The target is a plasmid stabilization protein, possibly a single domain of it. Its binding site combines an exposed strand edge, a helical face and the neighbouring loops and strand.

Target sequence: MPQVIVTEDAAQGLERCRQFLAAKAPEAAKRAGQAIERQFLLLETAPDIGRPFPEMPELRELVIAFGDSGYVALYHHEPTADAVYVLAFRHQKEAGN

Starting sequence of the 80-residue minibinder: SIFRLIIIQGGKEPEIVHEVSIEDIFEGLREQLEAIEKSDESAEEKLDMLDDIRDIMIKALGEKYADDVKRLVEEIKARV

Modelled complex:
């Protein structure tokens, strides 16, 4: 199974999302973290589960539903390195819809 | 089986060892399928996406779990 590697940019996005939710609803932030972890596990198991990113089809997006909204992980599956690189992580509504 | 979540911060790799269960994988799969079912996509697009995920998951998990994957996907398709 490929390793899921969270880049520095994606880790900053994860921390921004965690801090934002934790400021409003700390228990929800814990549940969101668990949901994200389950989805990264799914991604490690089946790296092709995300949909191709339209602008750069070699990249894929995984949408992680949570509550009324969710998160988006932009990632690249590199079979030669047996790795999945999570390149960006954001709240679904950061893109303005 | 065991997986590692690698967080790249400061060049040192933290090793996180999780005992991965098939139940955890299916819980995550159900969450993805339900997100598609509840999305704003058309019913036709939802069904196409669910079929694609079924095929991907059968390839990833192998024939041992193919019937379980099919059952879960059909359960969600019935809600679309």
């Amino acid at each position: 199974m490929p390793q899921v590697i969270v880049t520095e940019d994606a880790a900053q996005g994860l921390e921004r999302c965690r801090q934002f939710l934790a400021a409003k609803a700390p228990e929800a932030a814990k549940r969101a973290g668990q949901a994200i972890e389950r989805q990264f596990l799914l991604l490690e198991t089946a790296p092709d589960i995300g949909r191709p990113f339209p602008e750069m089809p070699e990249l894929r997006e995984l949408v992680i539903a949570f509550g009324d909204s969710g998160y988006v992980a932009l990632y690249h599956h590199e079979p030669t390195a047996d790795a999945v690189y999570v390149l960006a992580f954001r709240h679904q509504k950061e893109a303005g819809n | 089986s065991i997986f590692r979540l690698i967080i790249i911060q400061g060049g040192k790799e933290p090793e996180i060892v999780h005992e991965v269960s098939i139940e955890d994988i299916f819980e995550g799969l159900r969450e993805q399928l339900e997100a598609i079912e509840k999305s704003d996509e058309s019913a036709e697009e939802k069904l196409d996406m669910l079929d694609d995920i079924r095929d991907i998951m059968i390839k990833a998990l192998g024939e041992k779990y193919a019937d379980d994957v099919k059952r879960l996907v059909e359960e969600i398709k019935a809600r679309v």

Every structure and effect described here comes from a model's prediction of the interface, not from measurement.

In the starting design, the initial reference, the binder's first strand pairs with the backbone of target Val4 and Val6. Its first helix lies against target Arg38, Gln39 and Leu42, and its second helix covers target Ile49. All mutations are in the binder.

The first mutant, Q32N, shortens a first-helix glutamine that packs against target Gln39 and Leu42 and hydrogen bonds to Gln39 and the Val63 backbone. Computed binding is essentially unchanged. In a shifted pose, Asn32 gives up target Gln39 but keeps the other contacts, while binder Ala35 reaches target Val63. The shorter amide appears sufficient.

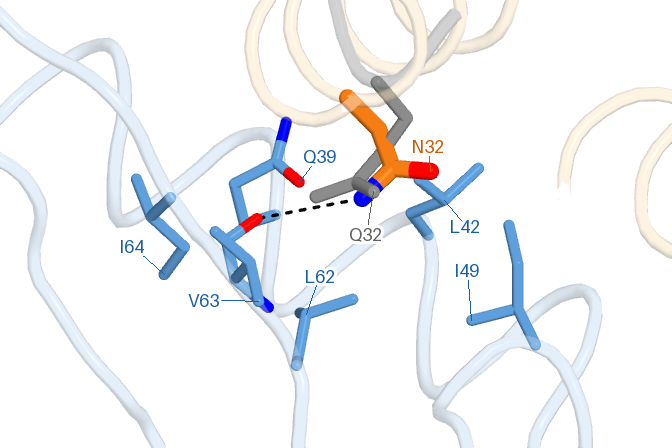
Q32N, with the old side chain in gray, the new one in orange and target residues, including Gln39, Leu42 and Val63, in blue. The close-ups each come from a single predicted structure, whose polar contacts are dashed; the text goes by what most predictions agree on, which may be fewer bonds.

Q32E replaces the same glutamine, hydrogen bonded to the target's Val63 backbone, with an acid of similar shape. Computed binding goes down sharply, and no reliable pose emerges. Glutamate lacks the hydrogen bond donor that glutamine and asparagine share, and its charge is probably costly to bury beside target Leu42.

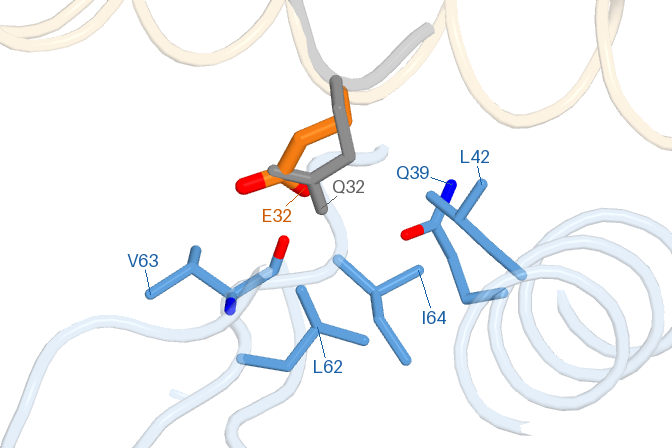
Q32E among target Gln39, Leu42 and Val63.

I8L/I25V/E31D alters Ile8, paired with target Val6; Ile25, resting on target Thr45; and Glu31, which forms a salt bridge with target Arg38 and a hydrogen bond with Gln39. Computed binding stays about level. Leu8 only grazes target Ala11, but Val25 still meets Thr45 and Asp31 keeps the salt bridge, which may explain the tolerance.

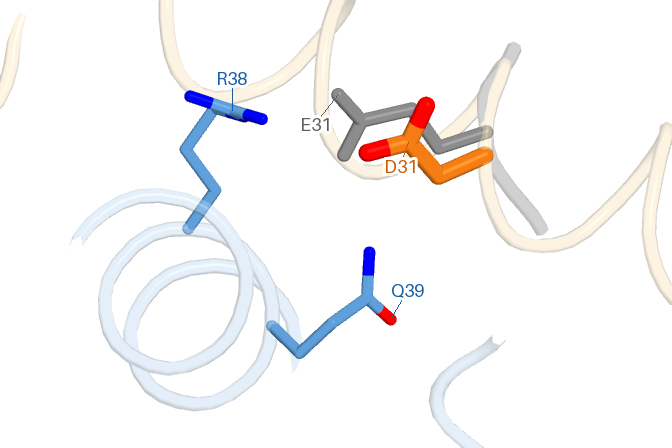
E31D beside target Arg38 and Gln39.

In I7V/I53Y/M57W, a strand residue that brushes target Val6 shrinks, and two second-helix residues become aromatic: Ile53, on target Ile49, and Met57, on target Leu42 and Ile49. Computed binding goes far down. The binder cannot be placed with confidence, plausibly because the rings crowd a closely packed patch, although no mutation is tested alone.

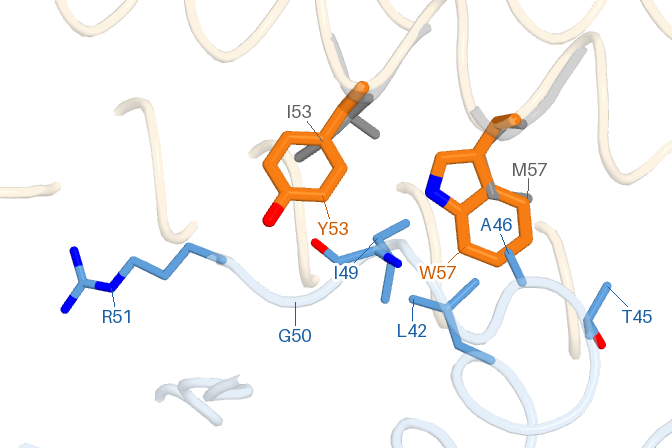
M57W and I53Y laid onto the reference pose, near target Leu42, Ala46 and Ile49.

I7V/L29Y/E31D joins the same strand mutation to changes at Leu29, in light contact with target Leu42, and Glu31, the partner of target Arg38. Computed binding drops steeply, leaving no dependable pose. Since E31D is tolerated in an earlier combination, suspicion falls on the bulky tyrosine or on I7V.

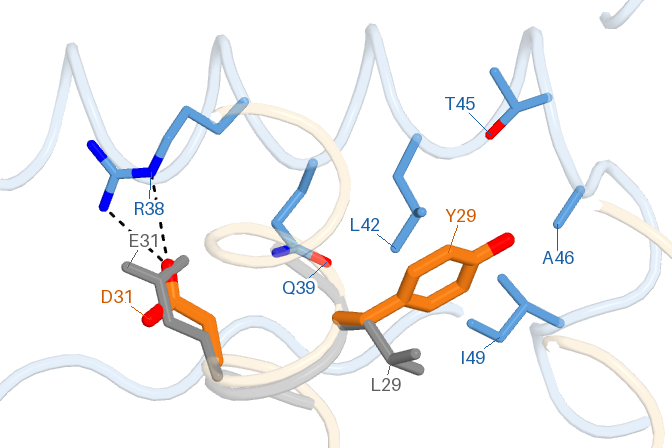
E31D and L29Y with target Arg38, Gln39 and Leu42.

V20Y/G28A/Q32L changes Val20, which lies on target Leu41; Gly28, whose backbone hydrogen bonds to target Gln39; and Gln32, bonded to the target's Val63 backbone. Computed binding goes down, and the pose is uncertain. Leucine cannot supply the amide's hydrogen bonds, though added bulk at the other positions may also matter.

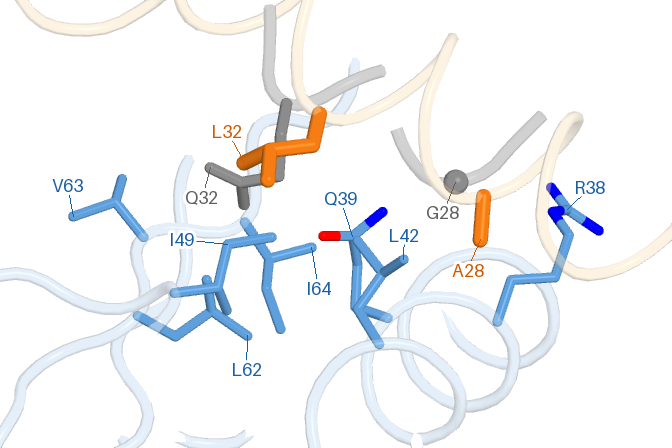
Q32L and G28A near target Gln39, Leu42 and Val63.

I8L/K12Q/H18K is confined to the binder's strands, where Ile8 pairs with target Val6, Lys12 has no stable partner and His18 skims target Glu37. Computed binding goes up, and this mutant becomes the reference. Leu8 now packs against target Leu14, and binder Met49 gains target Arg51. Better packing may contribute, but I8L also appears in a neutral mutant, so the gain belongs to the set.

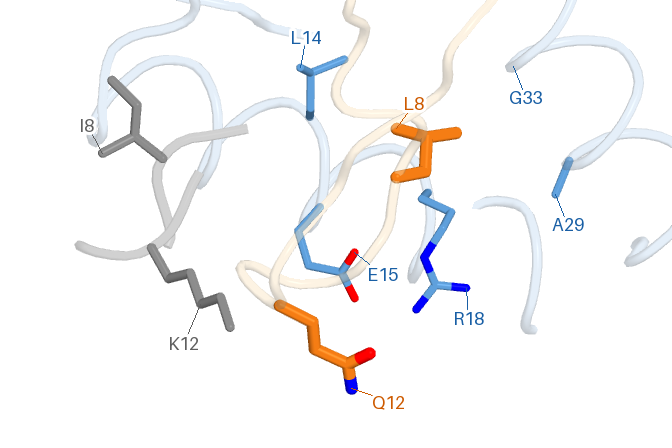
I8L and K12Q, with the old binder laid onto the new pose, near target Leu14, Glu15 and Arg18.

E27Q/Q32N/I56V neutralizes Glu27, here packed against and salt bridged to target Arg38. It also shortens Gln32, at target Gln39, Leu42 and Val63, and Ile56, on target Asp48 and Ile49. Computed binding rises, and all three mutations are carried forward. Gln27 and Val56 retain their packing, Asn32 keeps the backbone hydrogen bond, and binder Ala35 settles against target Val63, Ile64 and Ala65. Shorter side chains may let the helix approach more closely, although Q32N alone gives no gain in the starting design.

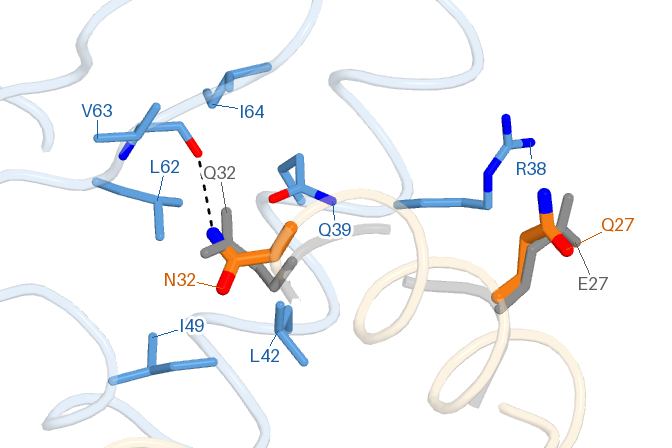
Q32N and E27Q with target Arg38, Leu42 and Val63.

Q27M/L29I/N32M alters Gln27, on target Arg38; Leu29, at the fringe of target Leu42 and Ile49; and Asn32, bonded to the target's Val63 backbone. Computed binding goes down by a wide margin, with no trustworthy pose. Loss of the amide at position 32 is a likely cause, consistent with the mutants carrying glutamate or leucine there.

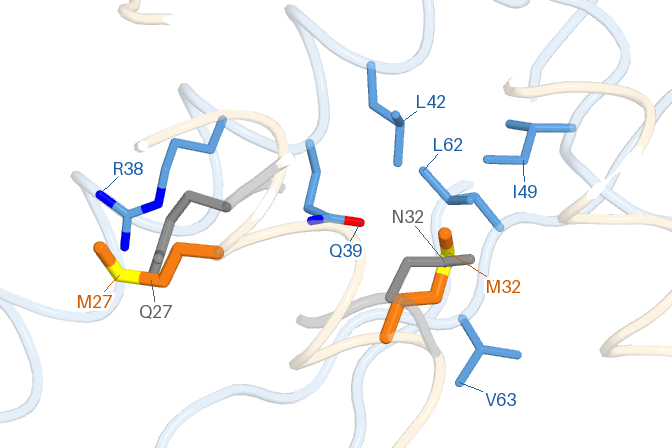
N32M and Q27M laid onto the reference pose, beside target Arg38, Leu42 and Val63.

A35F/E41Q/M57W enlarges Ala35, which faces target Val63 to Ala65, and Met57, on target Leu42 and Ile49. It also neutralizes Glu41, a loop residue salt bridged to target Arg51. Computed binding falls heavily. The complex is too uncertain to interpret, but crowding by either ring and loss of the charge pair are all plausible causes.

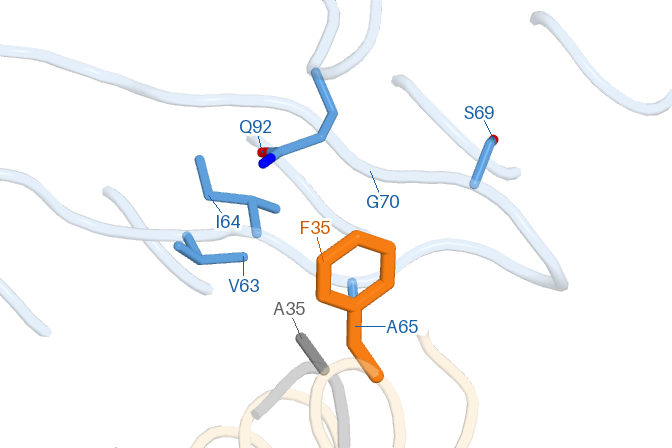
A35F beside target Val63, Ile64 and Ala65.

M57L exchanges the methionine on target Leu42 and Ile49 for a branched residue of similar size. Computed binding goes down. Leu57 holds target Ile49 and touches Ala46 in place of Leu42, suggesting that the longer, flexible methionine fits this space better.

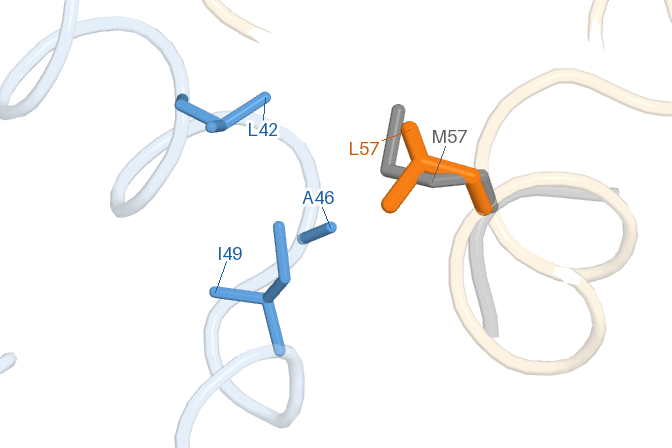
M57L with target Leu42, Ala46 and Ile49.

P14E replaces a second-strand proline that makes no lasting contact with the target. Computed binding goes up markedly, making this mutant the reference. Glu14 has no steady partner either, but the first strand gains contacts: the backbone of binder Arg4 hydrogen bonds to target Gln3, and binder Ile6 packs against target Gln3 and Ile5. Proline lacks a backbone NH, so its removal may regularize the binder's sheet and improve how it meets the target. Binder Met57 meanwhile leaves target Leu42, so that particular contact seems dispensable.

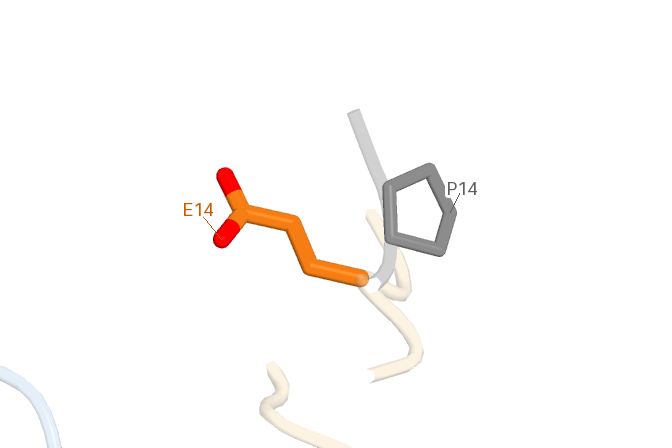
P14E, with the old binder laid onto the new pose and no target residue close enough to draw.

F3R puts a charged side chain in place of the first-strand phenylalanine that lies against target Phe40, Leu41 and Glu44. Computed binding goes down sharply. Arg3 finds no stable contact, even with target Glu44, so the loss probably reflects an uncovered hydrophobic patch.

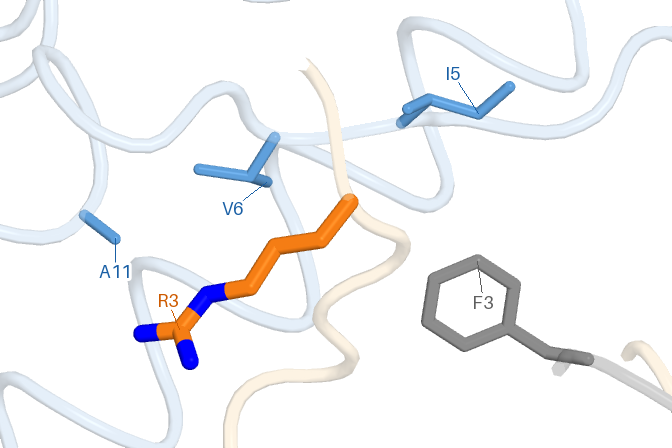
F3R, with the old binder laid onto the new pose and target Ile5, Val6 and Ala11 drawn.

Q27K gives a positive charge to the position that rests on target Arg38. Computed binding hardly moves, and the reference keeps Gln27. Lys27 still packs against the arginine despite their like charges, perhaps because flexible, exposed side chains can let water screen the repulsion.

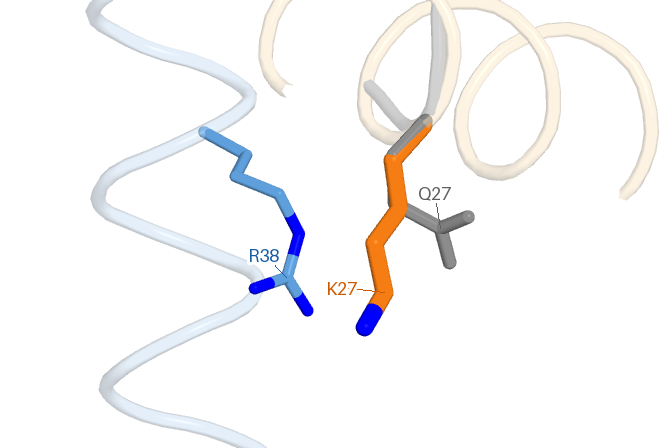
Q27K next to target Arg38.

G28S/E31D/E45D adds a side chain to Gly28, whose backbone bonds to target Gln39, and shortens Glu31 and Glu45, salt bridged to target Arg38 and Arg51 respectively. A large fall in computed binding follows. Ser28 adds contacts with target Leu42 and the Arg38 backbone, and Asp31 keeps its bridge, but Asp45 loses hold of the target. The strand contacts also rearrange, and binder Lys18 loses a salt bridge with target Glu37. The shorter reach of Asp45, or displacement by the serine, could be responsible.

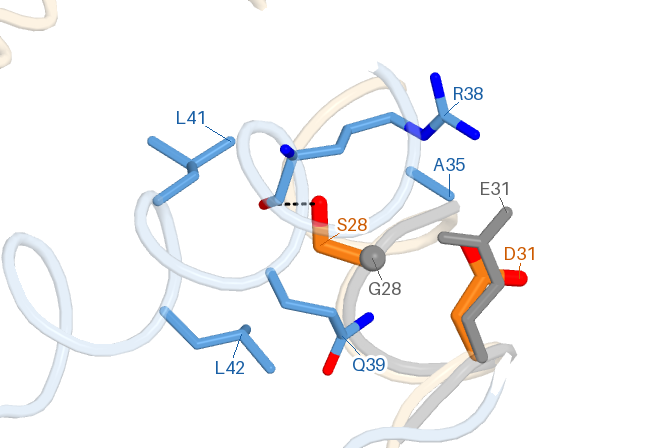
G28S and E31D near target Arg38, Gln39 and Leu42.

F3K/A35W/I53V changes Phe3, on target Phe40, Leu41 and Glu44; Ala35, on target Val63 to Ala65; and Ile53, on target Ile49. Computed binding goes down greatly. Lys3 forms a salt bridge with target Glu44 but loses Phe40, Trp35 loses target Ile64, and Val53 keeps its contact. Binder Ile25 and Asn32 also lose packing, as though the tryptophan props the helix away, although losing the ring at position 3 may suffice.

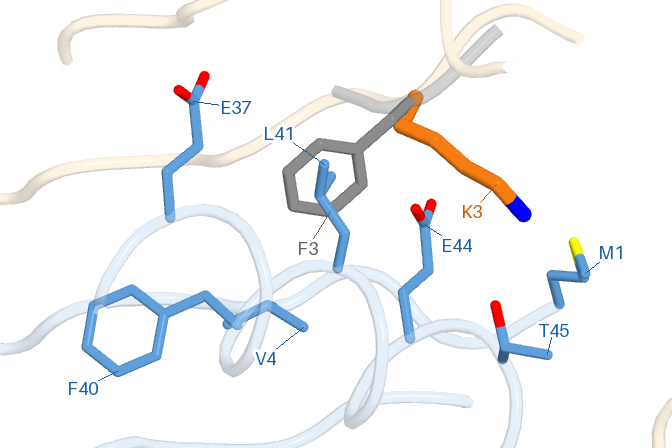
F3K among target Met1, Phe40, Leu41 and Glu44.

The best design overall carries I8L/K12Q/P14E/H18K/E27Q/Q32N/I56V. Its interface is confidently predicted, and its computed binding is far above that of the starting design.

Final sequence: SIFRLIILQGGQEEEIVKEVSIEDIFQGLRENLEAIEKSDESAEEKLDMLDDIRDVMIKALGEKYADDVKRLVEEIKARV

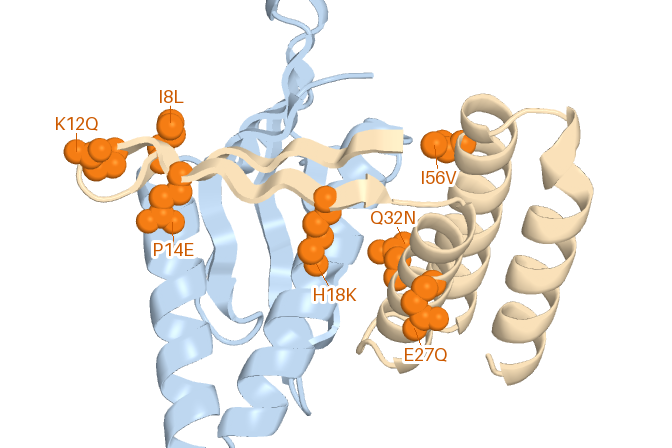
The final complex, with the target in pale blue, the binder in pale orange and side chains that differ from the start as orange spheres.

The predictions favor a binder whose first strand pairs, through Ile6 and Leu8, with the backbone of target Val4, Val6 and Glu8, while binder Phe3 covers target Phe40 and Leu41. They prefer glutamate to proline at position 14 in the supporting strand. The first helix does best with an amide at position 32, bonded to the target's Val63 backbone, and probably with small residues at 28 and 35. The second helix suits aliphatic side chains at 53 and 56 and methionine at 57, gathered around target Ile49. Acids at binder positions 31, 41 and 45 complement target Arg38 and Arg51, whereas position 27 tolerates either charge.

The clearest things to avoid are arginine at binder position 3, an acid at 32 and leucine at 57. Combined mutants also argue, less directly, against lysine at 3, nonpolar residues at 32, a shortened acid at 45 and aromatic bulk at 29, 35, 53 or 57.